Scientist: The target is a tail assembly chaperone from Methylobacteriaceae, with this sequence: MVAKKTEAGEKPAERAPVPALDLSAFDLQAEAERGATMPVLNPKTGAPTGATISVYGQDARGYRVTARRIADEIAANFDREPTDPDDALLLGRAREAAAAITGWDGIAVDGELVDCTTENAVEALRRYPWLADQVLTFIRSRGNFSAA

The starting design is a 94-residue minibinder: MEEILKETLEELEKVLEKMPDLDEDEVEEILEEVKELLKEYEKTGSEEKVYEKLKKVFKAKIEAGSLGLLSLVFMKIAFYEVLKQIRKYRRKNR

This is the structural model for those sequences.
Amino acid sequence: MVAKKTEAGEKPAERAPVPALDLSAFDLQAEAERGATMPVLNPKTGAPTGATISVYGQDARGYRVTARRIADEIAANFDREPTDPDDALLLGRAREAAAAITGWDGIAVDGELVDCTTENAVEALRRYPWLADQVLTFIRSRGNFSAA
Amino acid sequence: MEEILKETLEELEKVLEKMPDLDEDEVEEILEEVKELLKEYEKTGSEEKVYEKLKKVFKAKIEAGSLGLLSLVFMKIAFYEVLKQIRKYRRKNR
């Protein structure tokens, strides 16, 4: 026996002390980087549509890298950006959600399947903000990315 | 000139405080940068130099990584409001 295991005392205090906090249980960046697949819900009924969107969580490095690239593009194209606050917010939320998207399945517009690219995602999420809302809500809930 | 600066800052603060995606620190950071842009115009009289400065500020905030993507969008909106107020001021002071 490398280490002696004894039944000290009648109570189950025999096991090693449970730490108040084991930080390795909460490697949120690793969980977010692994990602998750979000079911797309019907915005009228809440029922699954059958379409899915794969995303990073908000703590992921991949999400931050894409968000920085988008910000660089905004800087490069200052003159083309909307100045109306409502339009800018719509586009900004679409871009934030799109930065997290790593893939999707079953997404069509006007009967044609749409390839999952950042540009196509921004356009779709801008046009259909209810979908951007679902993505943002999903990536902001760390429980969606838990291994357990 | 100072009256226009004050009015611009007050209107922007009201709009930014209503945005659910911005906290107080982000609002203050945006307003401080707007104030510096207006001071640049006061110093130089040049809309072109103000525009070049706003691009430099935007790139610097990206490099610092202190603001999220939506906050950067609102900063850009605020910067364009500055340019609109400068243009109004120029038309009135011909």

How does it sit on the target?

Colleague: All the structures and binding effects here come from computation, not measurement. The binder lays its third and fourth helices against a mostly helical patch. From helix 3, Y51, L54, K55 and F58 gather around the target's F78. From helix 4, L69 meets the target's I70, A71 and R95, while I77 rests against its P85 and A88. This design is our first template, the best so far, on which each edit is made.

Scientist: The first round is L69F, at that leucine beside the target's I70, A71 and R95. What happens?

Colleague: Predicted affinity is lower, so the template stays. The variant has no reliable placement on the target, which leaves no contacts to explain the loss.

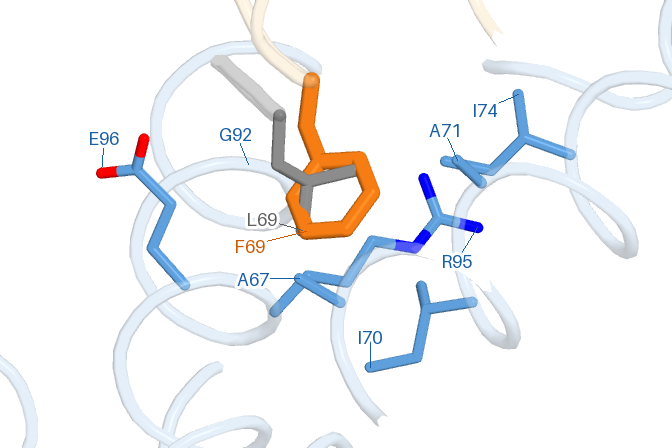
L69F beside target I70, A71 and R95, with the old side chain gray, the new one orange and target residues blue. These views use one predicted model apiece and draw its polar contacts as dashes; the text goes by what most predictions agree on, which may be fewer bonds.

Scientist: In helix 3, I62 touches the target's R68 and A71. How does I62V fare?

Colleague: It is expected to be a stronger binder and becomes the template. Valine meets target A71, D72 and A75, although binder F74 leaves target L89. Being one carbon smaller may let it settle more comfortably against this alanine-rich face.

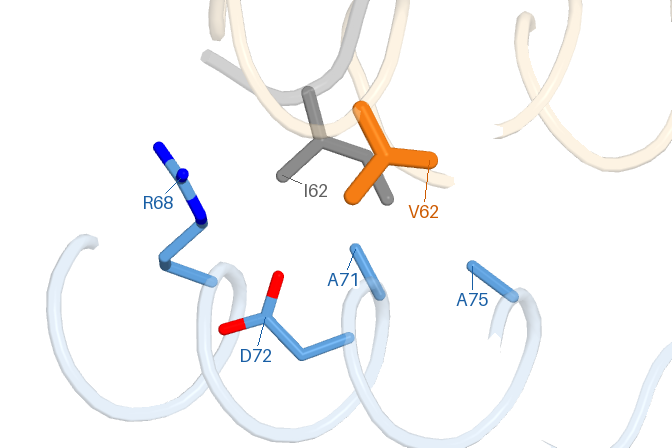
I62V with target R68, A71, D72 and A75.

Scientist: What about V15L, in helix 1, where the valine lies against target P85?

Colleague: Predicted affinity is about the same, and the template keeps valine. Leucine only grazes P85, suggesting that this contact contributes little.

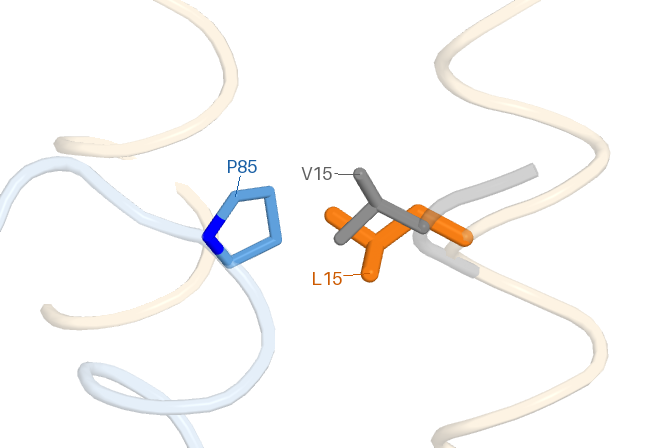
V15L next to target P85.

Scientist: L54E puts a charge in helix 3, replacing a leucine that touches target F78. What follows?

Colleague: Higher predicted affinity, so the edit is carried forward. Glutamate hardly reaches F78, and that ring gains a contact with binder Y51 while losing one with binder Y80. These shifts don't clearly explain the gain, but position 54 apparently needn't be hydrophobic.

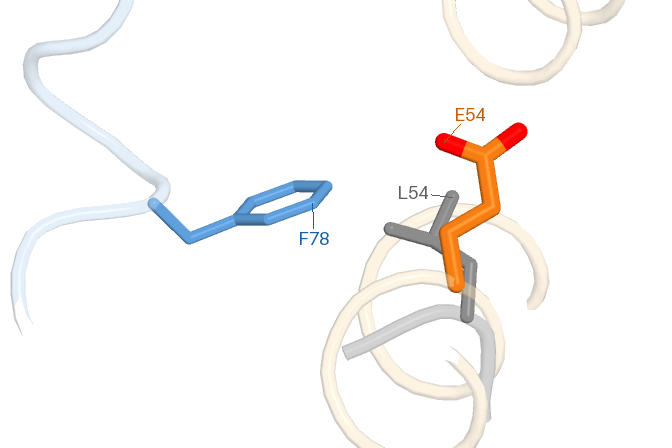
L54E alongside target F78.

Scientist: And glutamate in helix 4, with L69E? That leucine now contacts target I70, A71, R95 and E96.

Colleague: This variant is expected to be a much weaker binder and is dropped. Its position on the target is uncertain. Plausibly, a negative charge is costly in a partly nonpolar site next to the target's own acidic E96.

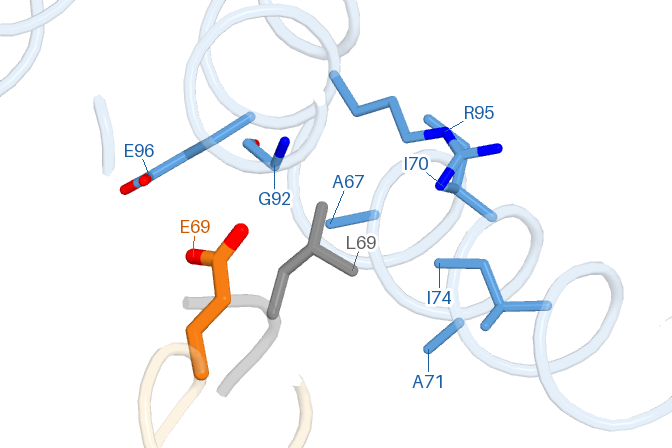
L69E among target I70, A71, R95 and E96.

Scientist: Next is E63R+L69Y. Binder E63 has a backbone hydrogen bond with target R68, and L69 has the neighbours I just named.

Colleague: Predicted affinity is far lower, and neither edit is kept. Arginine only brushes R68, while tyrosine contacts target I70, A71, I74, G92 and R95, and binder L70 loses target R93. Repulsion between arginines or a poorly accommodated tyrosine hydroxyl could be responsible, but the pair doesn't separate them.

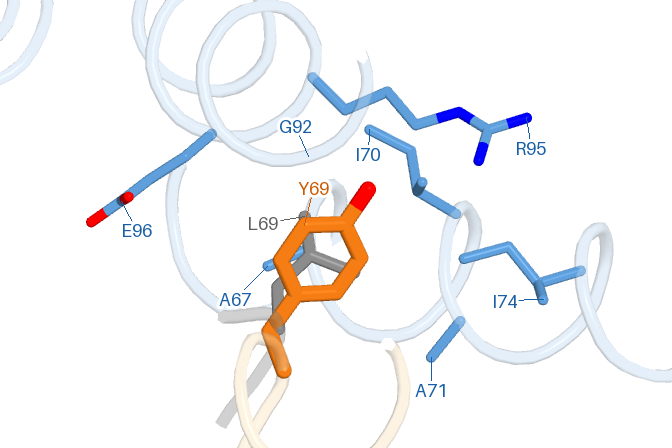
L69Y with target I70, A71, I74, G92 and R95.

Scientist: F58A+L72V shrinks two side chains. F58, in helix 3, spans target I74, A75 and F78, and L72, in helix 4, touches target A71. What is the result?

Colleague: A much weaker binder is expected, so the template holds. Alanine retains only F78, and valine meets A71 and I74. Binder Y51 and K55 also lose F78, and binder V62 loses A71. Removing the aromatic ring probably hollows out the interface, though L72V may share the blame.

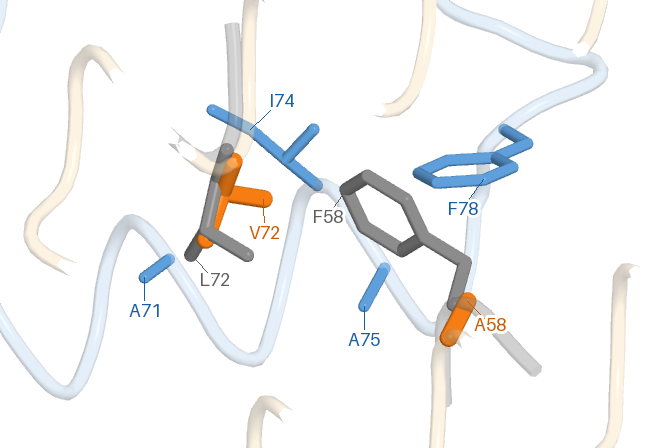
F58A+L72V facing target A71, I74, A75 and F78.

Scientist: Y80G removes a helix 4 side chain that rests against target T83. Does it matter?

Colleague: Predicted affinity hardly changes, and tyrosine stays. Glycine makes no lasting contact with the target, so the ring seems dispensable in this template.

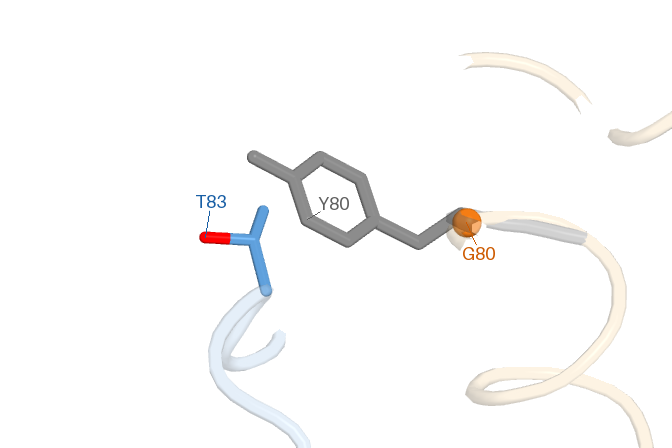
Y80G near target T83.

Scientist: Then comes L70Q+K76L, both in helix 4. L70 lies against target G92, R93 and E96, and K76 against target F78.

Colleague: Together they are expected to make a stronger binder, and both enter the template. Glutamine hydrogen-bonds to E96 and to the backbone of G92. The new leucine contacts target I74, F78 and E81, and binder I77 picks up target L89. An amide plausibly suits the polar spot and a leucine the hydrophobic one, but this round can't divide the credit.

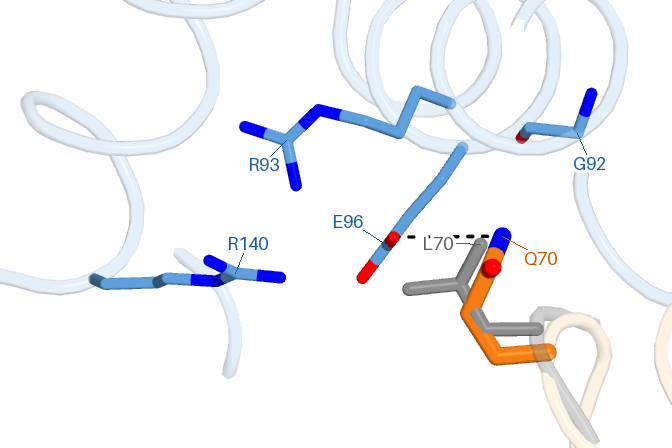
L70Q with target G92, R93, E96 and R140.

Scientist: Binder E63 now only skims target R68. What does E63W do?

Colleague: It leaves predicted affinity essentially unchanged and isn't adopted. Tryptophan scarcely reaches R68 either, although binder K59 gains a contact with target A75. The large ring seems to find little surface to cover.

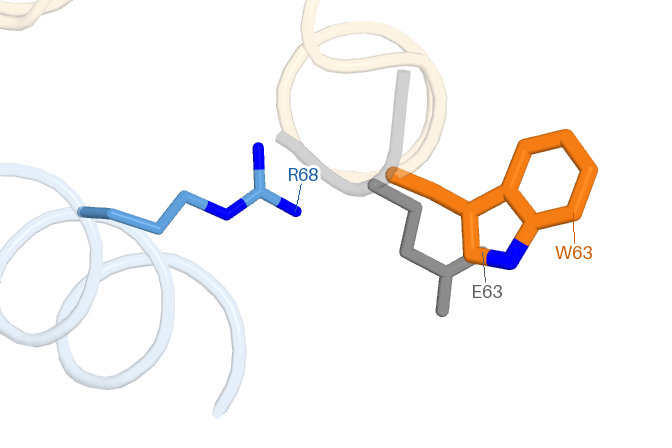
E63W beside target R68.

Scientist: How about V73F, where the helix 4 valine sits against target G92?

Colleague: Predicted affinity is much lower, so valine remains. The ring reaches target I74, G92 and R95, but binder Q70 loses its hydrogen bond to G92, and binder L69 trades target I70 and R95 for A67. Glycine lets a neighbouring helix approach closely, and a bulky residue opposite it probably disturbs that fit.

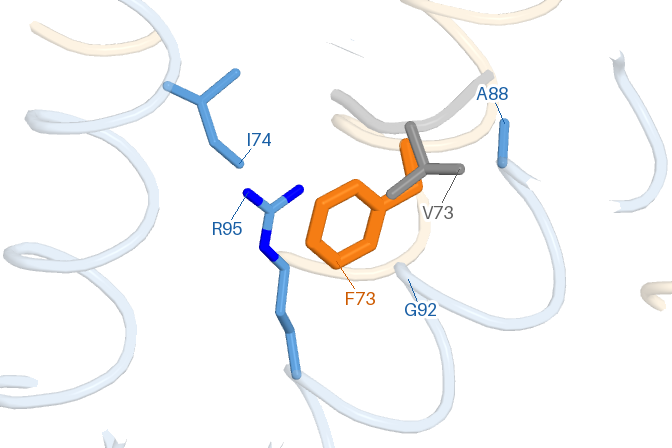
V73F among target I74, A88, G92 and R95.

Scientist: L76F changes the leucine touching target I74, F78 and E81. How does that compare?

Colleague: It is expected to be a weaker binder than the template and is set aside. Phenylalanine keeps F78 and E81 but exchanges I74 for P82 in the target's loop, while binder I77 loses target P85. The flat, rigid ring may be unable to tuck in as leucine does.

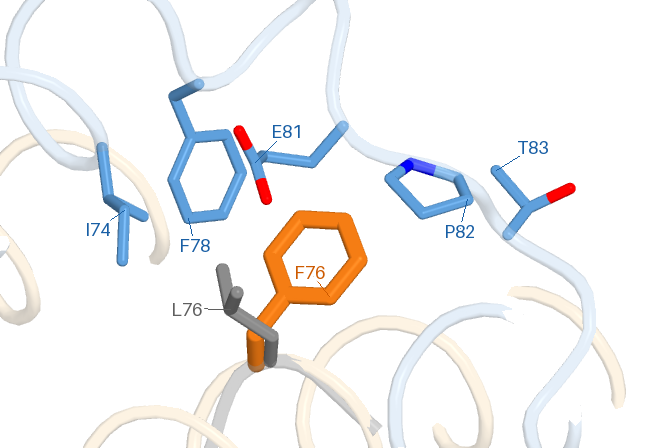
L76F with target I74, F78, E81 and P82.

Scientist: Next door, binder I77 contacts target P85, A88 and L89. What comes of I77V?

Colleague: Predicted affinity is higher, making this the new template. Valine keeps A88 and L89. Binder K59, L69 and Y80 gain contacts with target A67 for the leucine, A75 for the lysine and F78 for the tyrosine. Meanwhile L69 leaves target R95, and binder K18 loses both target L89 and a salt bridge to target D86. The smaller side chain may let the helices seat better overall.

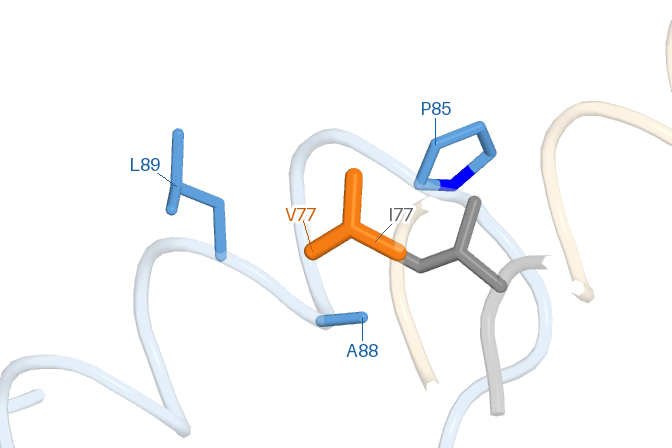
I77V facing target P85, A88 and L89.

Scientist: Now K55I+L69V. Binder K55 touches target F78 and forms a salt bridge with D79, while binder L69 meets target A67, I70 and E96.

Colleague: The pair is expected to be a far weaker binder and is discarded. Isoleucine keeps F78 but can't form the salt bridge, and valine keeps A67 and E96 without reaching I70. Binder Y51 also loses its hydrogen bond to D79, and binder V62 and Y80 lose target A75 and P82, respectively. Either the broken polar links or the shorter reach at 69 could account for it.

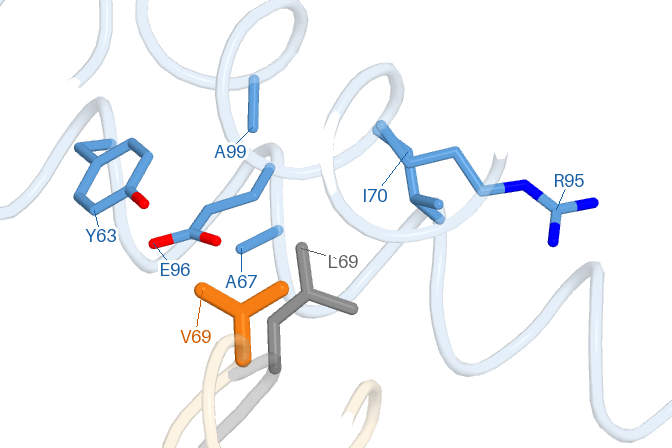
L69V with target A67, I70, R95 and E96.

Scientist: G65 sits in a binder loop, just brushing target R68. What happens with G65Y?

Colleague: Predicted affinity is far lower, and glycine is retained. Tyrosine finds no stable partner, and the binder shifts, with V62, L69 and V77 losing target A75, I70 and A88, respectively. Glycine can adopt backbone angles that other residues resist, so the loop may need it to position the two helices.

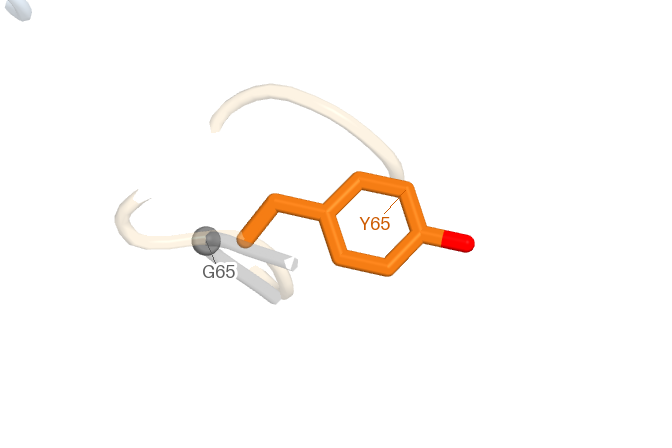
G65Y, with the old binder laid onto the new pose and no target residue close enough to draw.

Scientist: L76K restores the starting lysine, where leucine currently touches target F78. What is the effect?

Colleague: A weaker binder is expected, so leucine stays. Lysine contacts target F78 and E81 and hydrogen-bonds to the F78 backbone, and binder K18 and E63 regain their polar links. However, binder V77 loses target A88 and L89, and binder K59 loses target A75. The lost packing may outweigh the polar gains. This also suggests that K76L contributed to the earlier pair, while L70Q's share remains unknown.

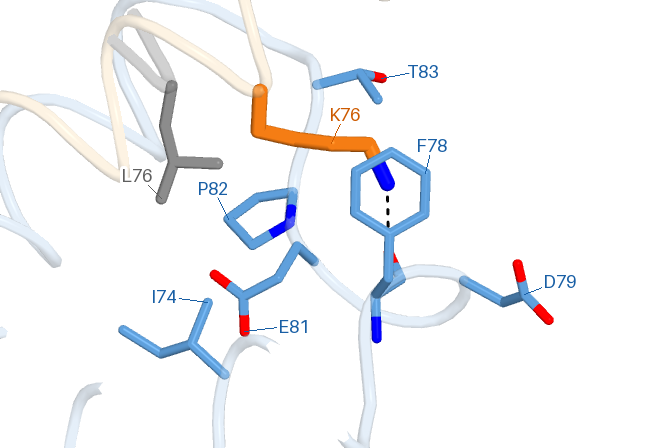
L76K beside target I74, F78, D79 and E81.

Scientist: And L69F on the present template, where the leucine meets target A67, I70 and E96?

Colleague: This time predicted affinity is about level, and the template is unchanged. Phenylalanine keeps those neighbours and adds target A71, I74 and R95, with no evident benefit. Since the same edit lowers predicted affinity in the starting design, tolerance for the ring seems to depend on the surrounding residues.

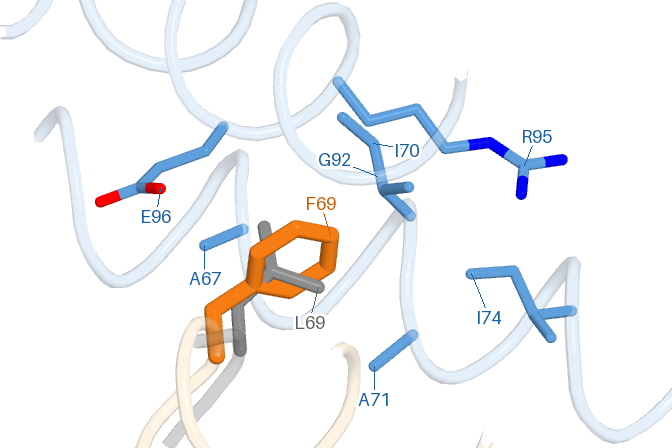
L69F among target A67, I70, A71, I74, R95 and E96.

Scientist: Which design ranks best overall?

Colleague: The one carrying L54E+I62V+L70Q+K76L+I77V. It is expected to be a much stronger binder than the start, and its interface is predicted with confidence. Its sequence is: MEEILKETLEELEKVLEKMPDLDEDEVEEILEEVKELLKEYEKTGSEEKVYEKEKKVFKAKVEAGSLGLQSLVFMLVAFYEVLKQIRKYRRKNR

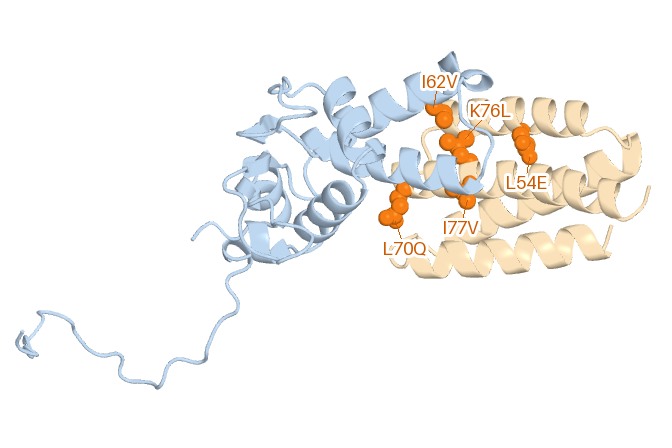
The whole final complex, with the target pale blue, the binder pale orange and side chains that differ from the start as orange spheres.

Scientist: So what does this target want from a binder?

Colleague: The predictions favor hydrophobic cover over target I74, A75 and F78, supplied by binder F58 and L76, with leucine preferred to lysine or phenylalanine at 76. Beside them, binder Y51 and K55 touch F78 and make polar links to target D79, though neither is varied alone. Compact valines suit binder positions 62, 73 and 77, opposite the target's small A71, A75, G92 and A88. None of the replacements improves on leucine at binder position 69. Glutamate is preferred to leucine at 54, and glutamine at 70 is compatible with target E96.

The predictions argue against a negative charge at binder position 69, a bulky ring at 73, tyrosine in place of the loop glycine at 65, and shrinking 58 and 72 together. Overall, they favor side chains sized to let the helices fit together, even where a larger one would touch more of the target.